Shaping a nanobody against Group-specific protein

The target, Group-specific protein, has this sequence: MIIVDGSWTFDTDLMIQYAEKDERTSYERDMLNQFRKYSYWRYCQIRDCVNPRKCKRLKLNDVRERLEEEEENLIFTTDILKISNEEVFFILDFIETYFELVS

The starting binder is a nanobody (VHH) with this sequence: QVQLQESGGGLVQAGGSLRLSCAASEHISRRYAMGWFRQAPGKEREFVAAIRWSGGRTYYADSVKGRFTISRDNAKRTQYLQMSSLKPEDTAVYYCAAVFGLSKDGRDAKVLYWGQGTQVTVSS

Co-folded model of the target and the binder:
Amino acid sequence: MIIVDGSWTFDTDLMIQYAEKDERTSYERDMLNQFRKYSYWRYCQIRDCVNPRKCKRLKLNDVRERLEEEEENLIFTTDILKISNEEVFFILDFIETYFELVS
Amino acid sequence: QVQLQESGGGLVQAGGSLRLSCAASEHISRRYAMGWFRQAPGKEREFVAAIRWSGGRTYYADSVKGRFTISRDNAKRTQYLQMSSLKPEDTAVYYCAAVFGLSKDGRDAKVLYWGQGTQVTVSS
């Protein structure tokens, strides 16, 4: 999947590869760092779309559950944010797997 | 190096049961959702079932709900697909997979690793 954010272009296959490497080039590290910033920003937007009551303790697994169990939440989220279902679930898994801030 | 290894395929009569197994490396078994896809002759590969490492959440295609059960044994790094009430339409090559971006329907999931496949044949 290809994600475009302003002048940045992310190949999600490459982002997984870079995240899995023990040693990265300067370019790979910079791309991964930019994608980590992008994915956290998107995660916060996704979380806000399913958190109308502003629950402070809504964790990633709660966000995933609300998106999976109520189709209305996924439709609303993708419509508001103008991103695909694929991107939503990729972001959740990327944050859970490679980003330490979401527990 | 082998990342995913399936076993348990075979020939079974309609209405019968079969259990598939998939052993995964530690890297895969602790990080990604694990699942099964199948491909019948002349058809596209389709999602069957998946289970998350964390929390054990399970996902099923509508065509197998109530008949198939996915489970895992974390100590053995193995997932199981228990297939019951088998129909001729379940005949396919079944692939173990490690997946990323898994949604409720499995349609949006990216497959990171595939197994070699195991044949399941359901005779009438």

The site is mostly helical. Target residues I16, F89, F90, F94 and Y98 offer nonpolar surface among many acidic groups, including D13, E20, E68, E69, E71, D93 and E96. The nanobody meets it with all three binding loops, CDR1, CDR2 and CDR3. Residues are numbered sequentially along each chain, not by an antibody scheme.

All structures and all changes in binding here come from computation, not from measurement. Each trial mutates the current lead, the best design so far, and is compared with it.

What do D108N and K110R do together in CDR3? Predicted affinity stays about the same, and the starting design remains the current lead. Binder D108 only grazes target N85 and E86, whereas the neutral N108 rests against E86. At position 110, arginine keeps the lysine's salt bridge to target D13 but loses its packing against I16. Small gains and losses may cancel.

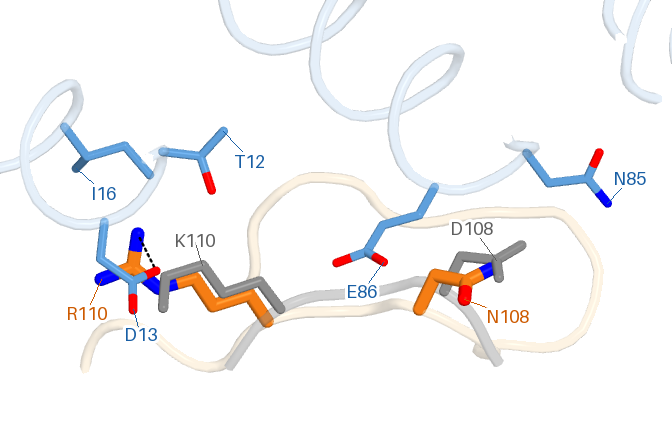
K110R and D108N near target D13, I16, N85 and E86, with old side chains in gray, new ones in orange and target residues in blue. In every panel, a dashed line is a polar contact in that particular model; the text goes by what most predictions agree on, which may be fewer bonds.

How does the CDR3 pair L102R and S103L fare? Predicted affinity decreases, so neither is kept. The backbone of binder L102 hydrogen-bonds to target D93, while R102 instead forms a salt bridge with E71 and lies against L74 and F89. Position 103 gives up its contact with target F89, and binder F100 loses touch with target I16 and Y98. The new contacts, including some from CDR2, apparently do not repay these losses.

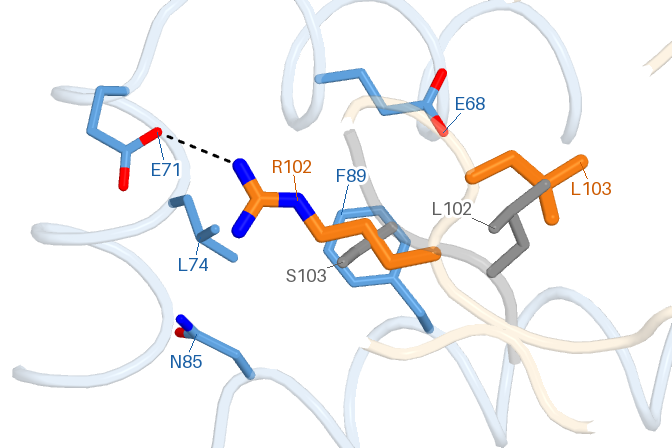
L102R and S103L with target E68, E71, L74 and F89.

What follows from Y32L in CDR1 with V99I and D105R in CDR3? Predicted affinity increases greatly, and this variant becomes the current lead. Binder D105 has no lasting contact, but R105 hydrogen-bonds to the backbone of target E68 and leans on F89. Binder L32 trades the tyrosine's hydrogen bonds to target E20 and Y98 for packing against T97, while position 99 makes no stable contact either way.

The pose also shifts: binder H27 and S29 gain hydrogen bonds to target D22 and E20, respectively, as binder R31 and R52 lose salt bridges. Replacing a negative charge with a positive one plausibly suits this acidic site, but no single mutation can take the credit.

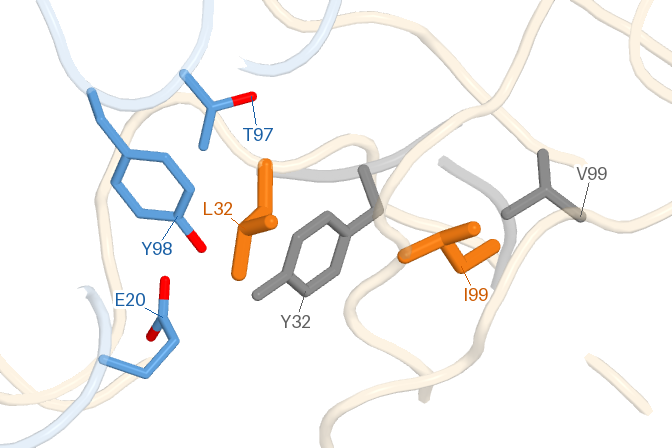
Y32L and V99I with target E20, T97 and Y98.

What if CDR3 takes F100Y, G101R and K104L? There is a large decrease in predicted affinity, and the variant, which cannot be placed reliably on the target, is dropped. In the current lead, F100 nestles among target I16, F90, D93, F94, T97 and Y98. Binder G101 brushes target D93, and binder K104 lies along target E68. An added hydroxyl or a bulky neighbor could crowd the phenylalanine's seat, though the three effects cannot be separated.

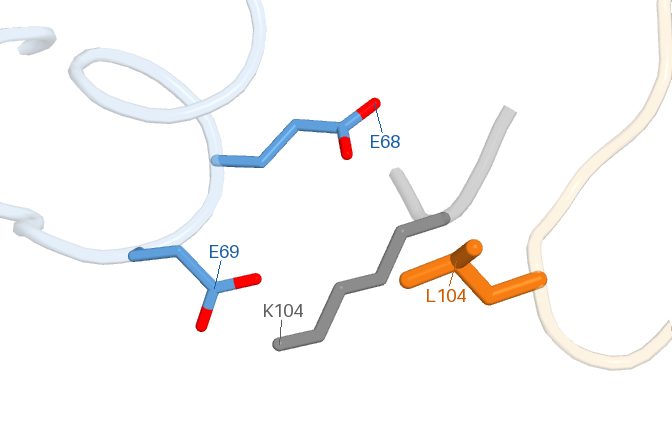
K104L beside target E68 and E69, with the variant laid onto the earlier design's pose.

Do W53S and R57D in CDR2, with R105K in CDR3, make a difference? Predicted affinity is essentially unchanged, and the current lead stands. Position 57 loses its salt bridges to target E68 and E69, and position 53 has little contact before or after. Binder K105 rests on target E68 without the arginine's hydrogen bond or F89 contact, while binder R107 now reaches target F89, close to the like-charged R64. The salt bridges from position 57 seem dispensable, unless the other changes offset their loss.

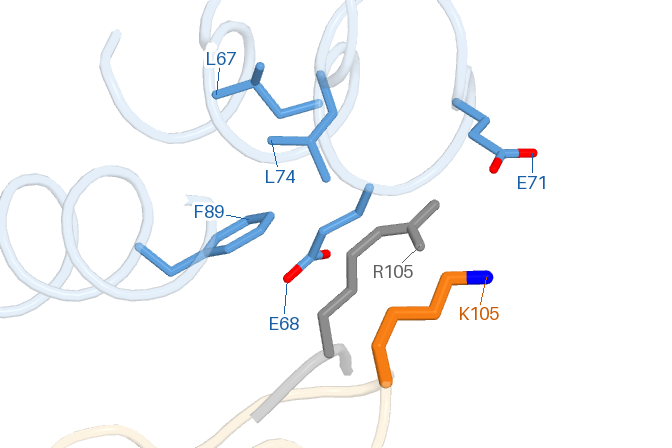
R105K among target L67, E68, E71, L74 and F89.

What does R107P do alone in CDR3? It increases predicted affinity and joins the current lead. Binder R107 has no stable partner, whereas proline sits against target E86 and F89. Elsewhere, binder R31 gains a salt bridge to target E100, and binder R105 adds contact with target E71. The compact ring probably fits the aromatic surface well, and it may also help by restricting the loop's backbone.

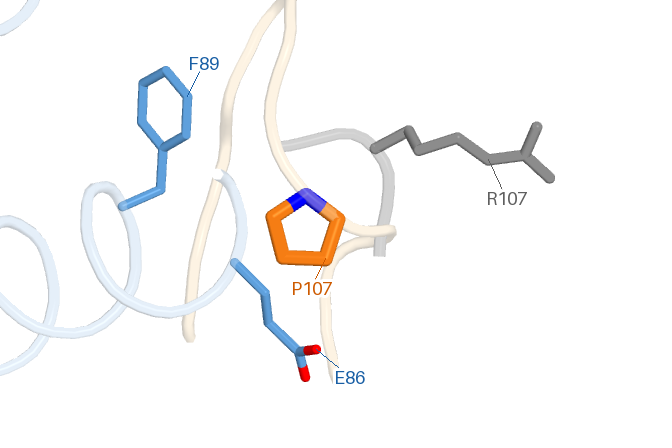
R107P with target E86 and F89, the old binder laid onto the new pose.

How does the design respond to F100D in CDR3? Predicted affinity decreases sharply, and the mutation is discarded. The phenylalanine's contacts with target I16, F90, D93, F94, T97 and Y98 give way to a complex with no dependable pose. Aspartate is too small and polar to cover that surface, and it would bring a negative charge near target D93. This single change points to binder F100 as an anchor.

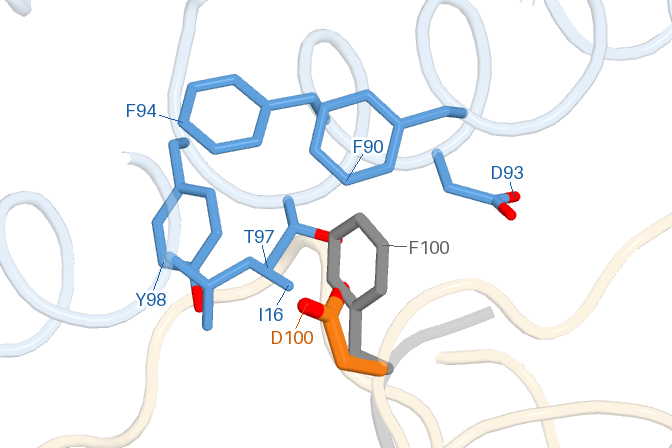
F100D among target I16, F90, D93, F94, T97 and Y98, with the variant laid onto the earlier design's pose.

What comes of R57S in CDR2 with K104R and R105K in CDR3? Predicted affinity holds roughly level, so the current lead is retained. Position 57 loses its salt bridge to target E69. Binder R104 keeps the backbone hydrogen bond to target E68 and moves its salt bridge from E69 to E68. Binder K105 loses the hydrogen bond to target E68 but still touches E68, L74 and F89, and it pairs with E71. Either long, positive side chain appears workable at 104 and 105.

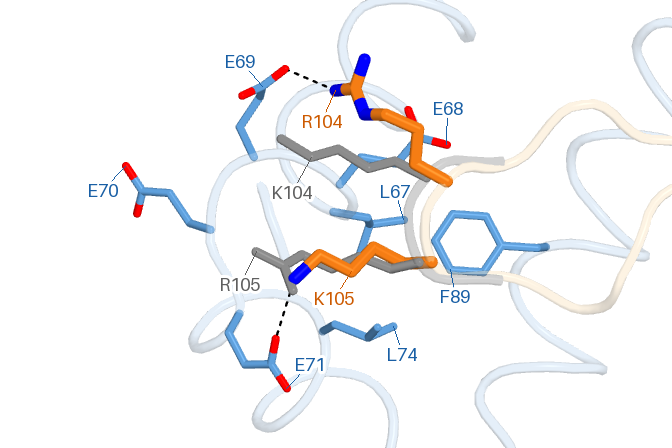
R105K and K104R with target E68, E69, E71, L74 and F89.

Where do S29R in CDR1 and G101D in CDR3 take the design? They bring a large decrease in predicted affinity and are left behind. Binder S29 hydrogen-bonds to target E20 and touches Y98, while R29 merely skims target E100. Binder D101 places a negative charge beside target D93. The pose shifts, and binder H27 loses its hold on target D22. Both charge repulsion and the loss of CDR1 contacts could contribute.

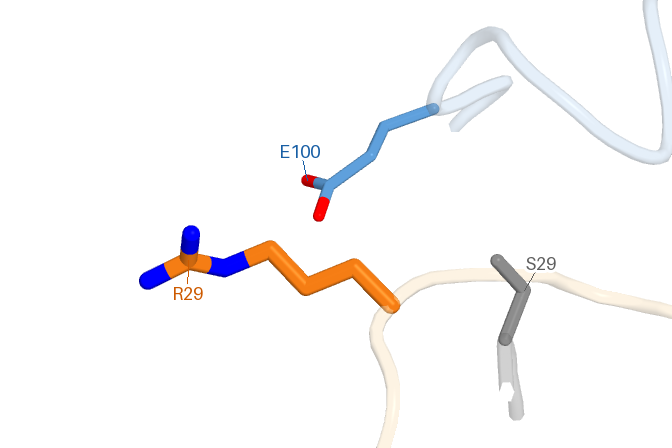
S29R near target E100, with the old binder laid onto the new pose.

What is the effect of F100G, S103G and L112N, all in CDR3? Predicted affinity decreases steeply, no trustworthy pose emerges, and the current lead stays. Glycine at 100 removes the anchoring ring. The other mutations replace binder S103, which hydrogen-bonds to target E68 and touches F89, and binder L112, which covers target I16 and E20. Losing the ring might be enough by itself, but this trial cannot apportion the damage.

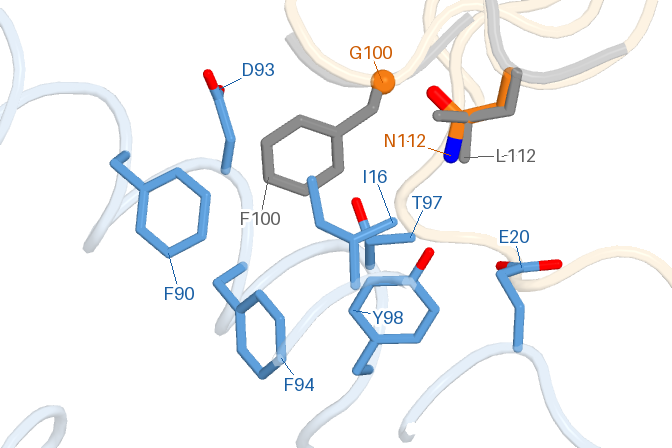
F100G and L112N with target I16, E20, F90, F94 and Y98, the variant laid onto the earlier design's pose.

What happens when D108N and K110R are tried on the current lead? This time predicted affinity increases, and both are carried forward. Binder D108 makes no sustained contact, but N108 hydrogen-bonds to the backbone of target E86 and packs against F90. Position 110 keeps its salt bridge to target D13. Binder S103 gains contact with target R64, while binder R57 and R105 give up some contacts. The same pair is neutral in the starting design, so the intervening mutations may have positioned the loop to use the asparagine.

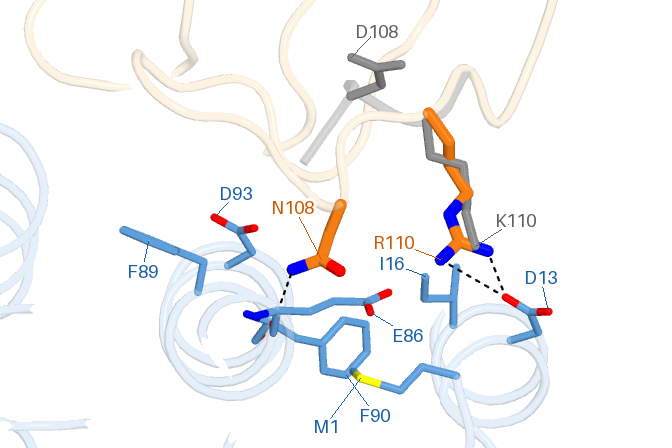
D108N and K110R with target D13, I16, E86, F89 and F90, the old binder laid onto the new pose.

How does L112A in CDR3 turn out? The result is a large decrease in predicted affinity, so leucine stays. Binder L112 lies against target I16 and E20, and with alanine the complex has no well-defined pose. A methyl group probably cannot span the same space. Since binder F100 also touches target I16, the leucine may extend the nonpolar patch around that anchor.

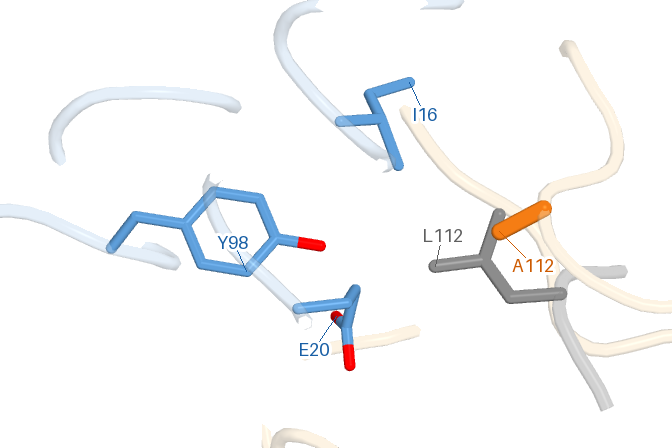
L112A beside target I16, E20 and Y98.

What about R31K in CDR1 with N108K in CDR3? Predicted affinity decreases greatly, and the pair is set aside. Binder R31 hydrogen-bonds to the backbone of target E96, rests on T97 and forms a salt bridge with E100, while lysine keeps only the T97 contact. Binder K108 loses the asparagine's contacts with target E86 and F90. Even on an acidic target, extra positive charge seems a poor substitute for well-placed hydrogen bonds.

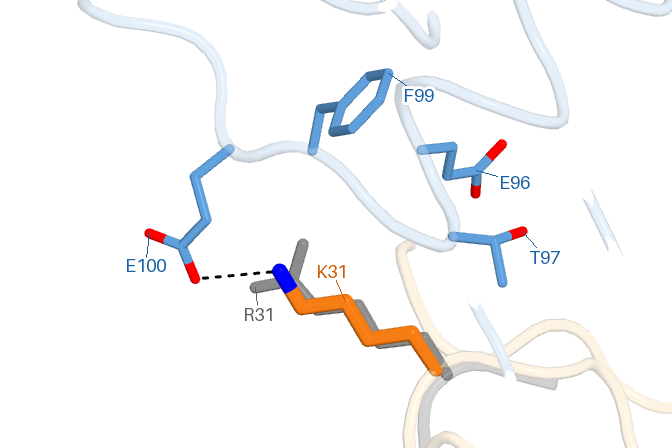
R31K with target E96, T97, F99 and E100.

What does N108D, a return to the starting residue, do by itself? Predicted affinity decreases, and the current lead keeps its asparagine. Aspartate loses the hydrogen bond to the backbone of target E86 and the packing against F90, and binder P107 slips off target F89. New salt bridges from binder R52 and R57 do not make up the difference. This isolates a benefit of N108, probably because its neutral amide can donate a hydrogen bond and avoids repulsion from target E86.

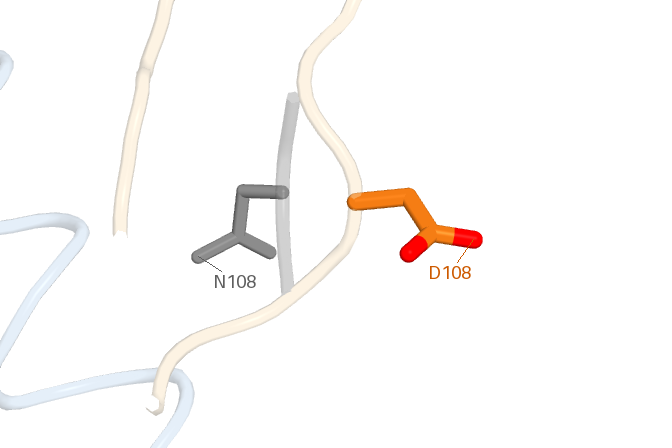
N108D with the old binder laid onto the new pose and no target residue close enough to be drawn.

How do R31G in CDR1 and R110K in CDR3 compare with the current lead? They decrease predicted affinity and are not adopted. Glycine loses the arginine's hydrogen bond and salt bridge and only brushes target E96 and T97. Binder H27 and S29 also lose hydrogen bonds to target D22 and E20. Because binder K110 still pairs with target D13, the loosened CDR1 is the likelier cause, although neither mutation is tested alone.

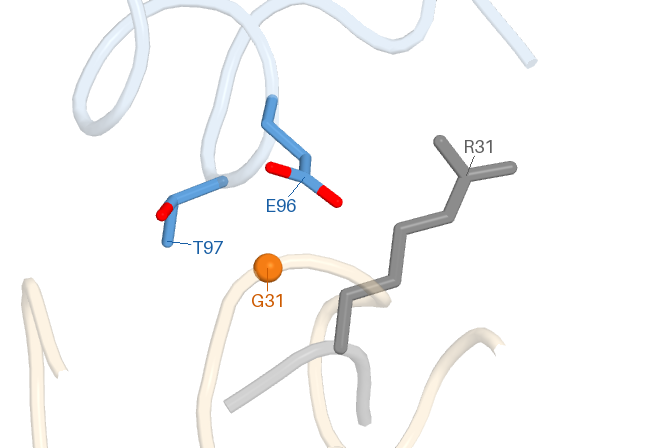
R31G near target E96 and T97, with the old binder laid onto the new pose.

What results from R52K in CDR2 with S103R and R105G in CDR3? Predicted affinity decreases, leaving the current lead in place. Binder K52 loses a salt bridge to target E96 while staying near the like-charged R64. Position 103 exchanges its contacts with target R64 and E68 for one with F89. Glycine at 105 loses packing against target E68 and F89 and the salt bridge to E71. Binder K104 and P107 lose contacts too, suggesting that this whole stretch loosens.

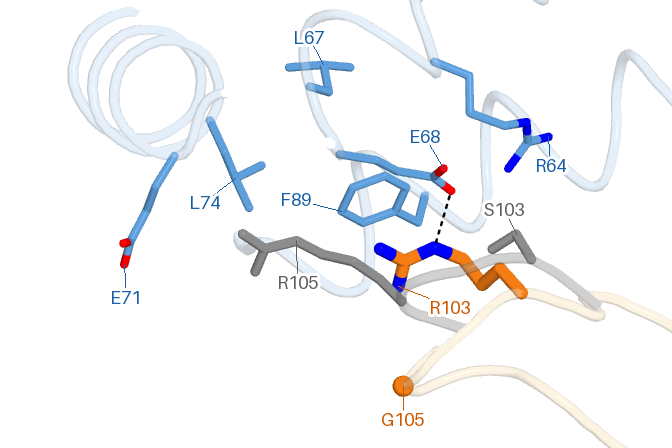
S103R and R105G with target R64, E68, E71, L74 and F89.

The best design overall carries Y32L, V99I, D105R, R107P, D108N and K110R. Its predicted affinity is far higher than that of the starting design, and its interface is modelled with confidence.

Its sequence is: QVQLQESGGGLVQAGGSLRLSCAASEHISRRLAMGWFRQAPGKEREFVAAIRWSGGRTYYADSVKGRFTISRDNAKRTQYLQMSSLKPEDTAVYYCAAIFGLSKRGPNARVLYWGQGTQVTVSS

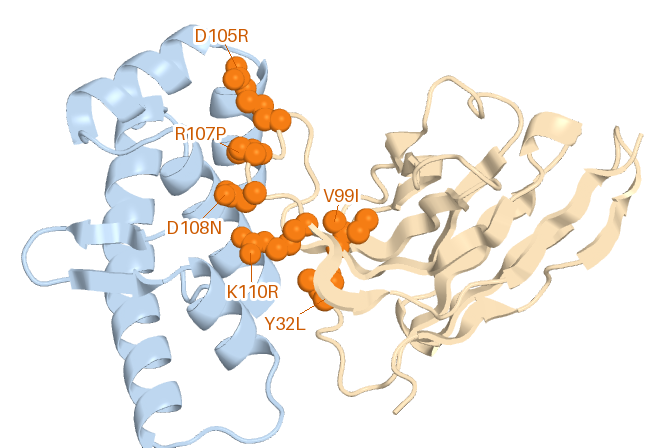
The whole final complex, with the target in pale blue, the binder in pale orange and side chains that differ from the start as orange spheres.

For this target, the predictions favor a nonpolar core supplied by CDR3: phenylalanine at binder position 100 against target I16, F90, F94 and Y98, and leucine at 112 against target I16 and E20. They also favor proline at 107 on target F89, and asparagine at 108 reaching the backbone of target E86. Single mutations support each of these choices.

The evidence around that core comes from combined mutations and is less certain. The favored design has long, positive side chains at binder positions 104 and 105 facing target E68, E69 and E71, and at 110 facing target D13. It has arginine at 31 for target E96 and E100, and small hydrogen-bonding serines at 29 and 103 for target E20 and E68. Binder positions 53 and 57 appear more tolerant.

The predictions argue against shrinking binder F100 or L112, placing an acid at 108, or stripping the side chains from 31 and 105. Variants with larger residues at 29, 101 or 103 also fare poorly. Positive charge appears useful where it reaches an acidic partner and leaves the nonpolar core undisturbed.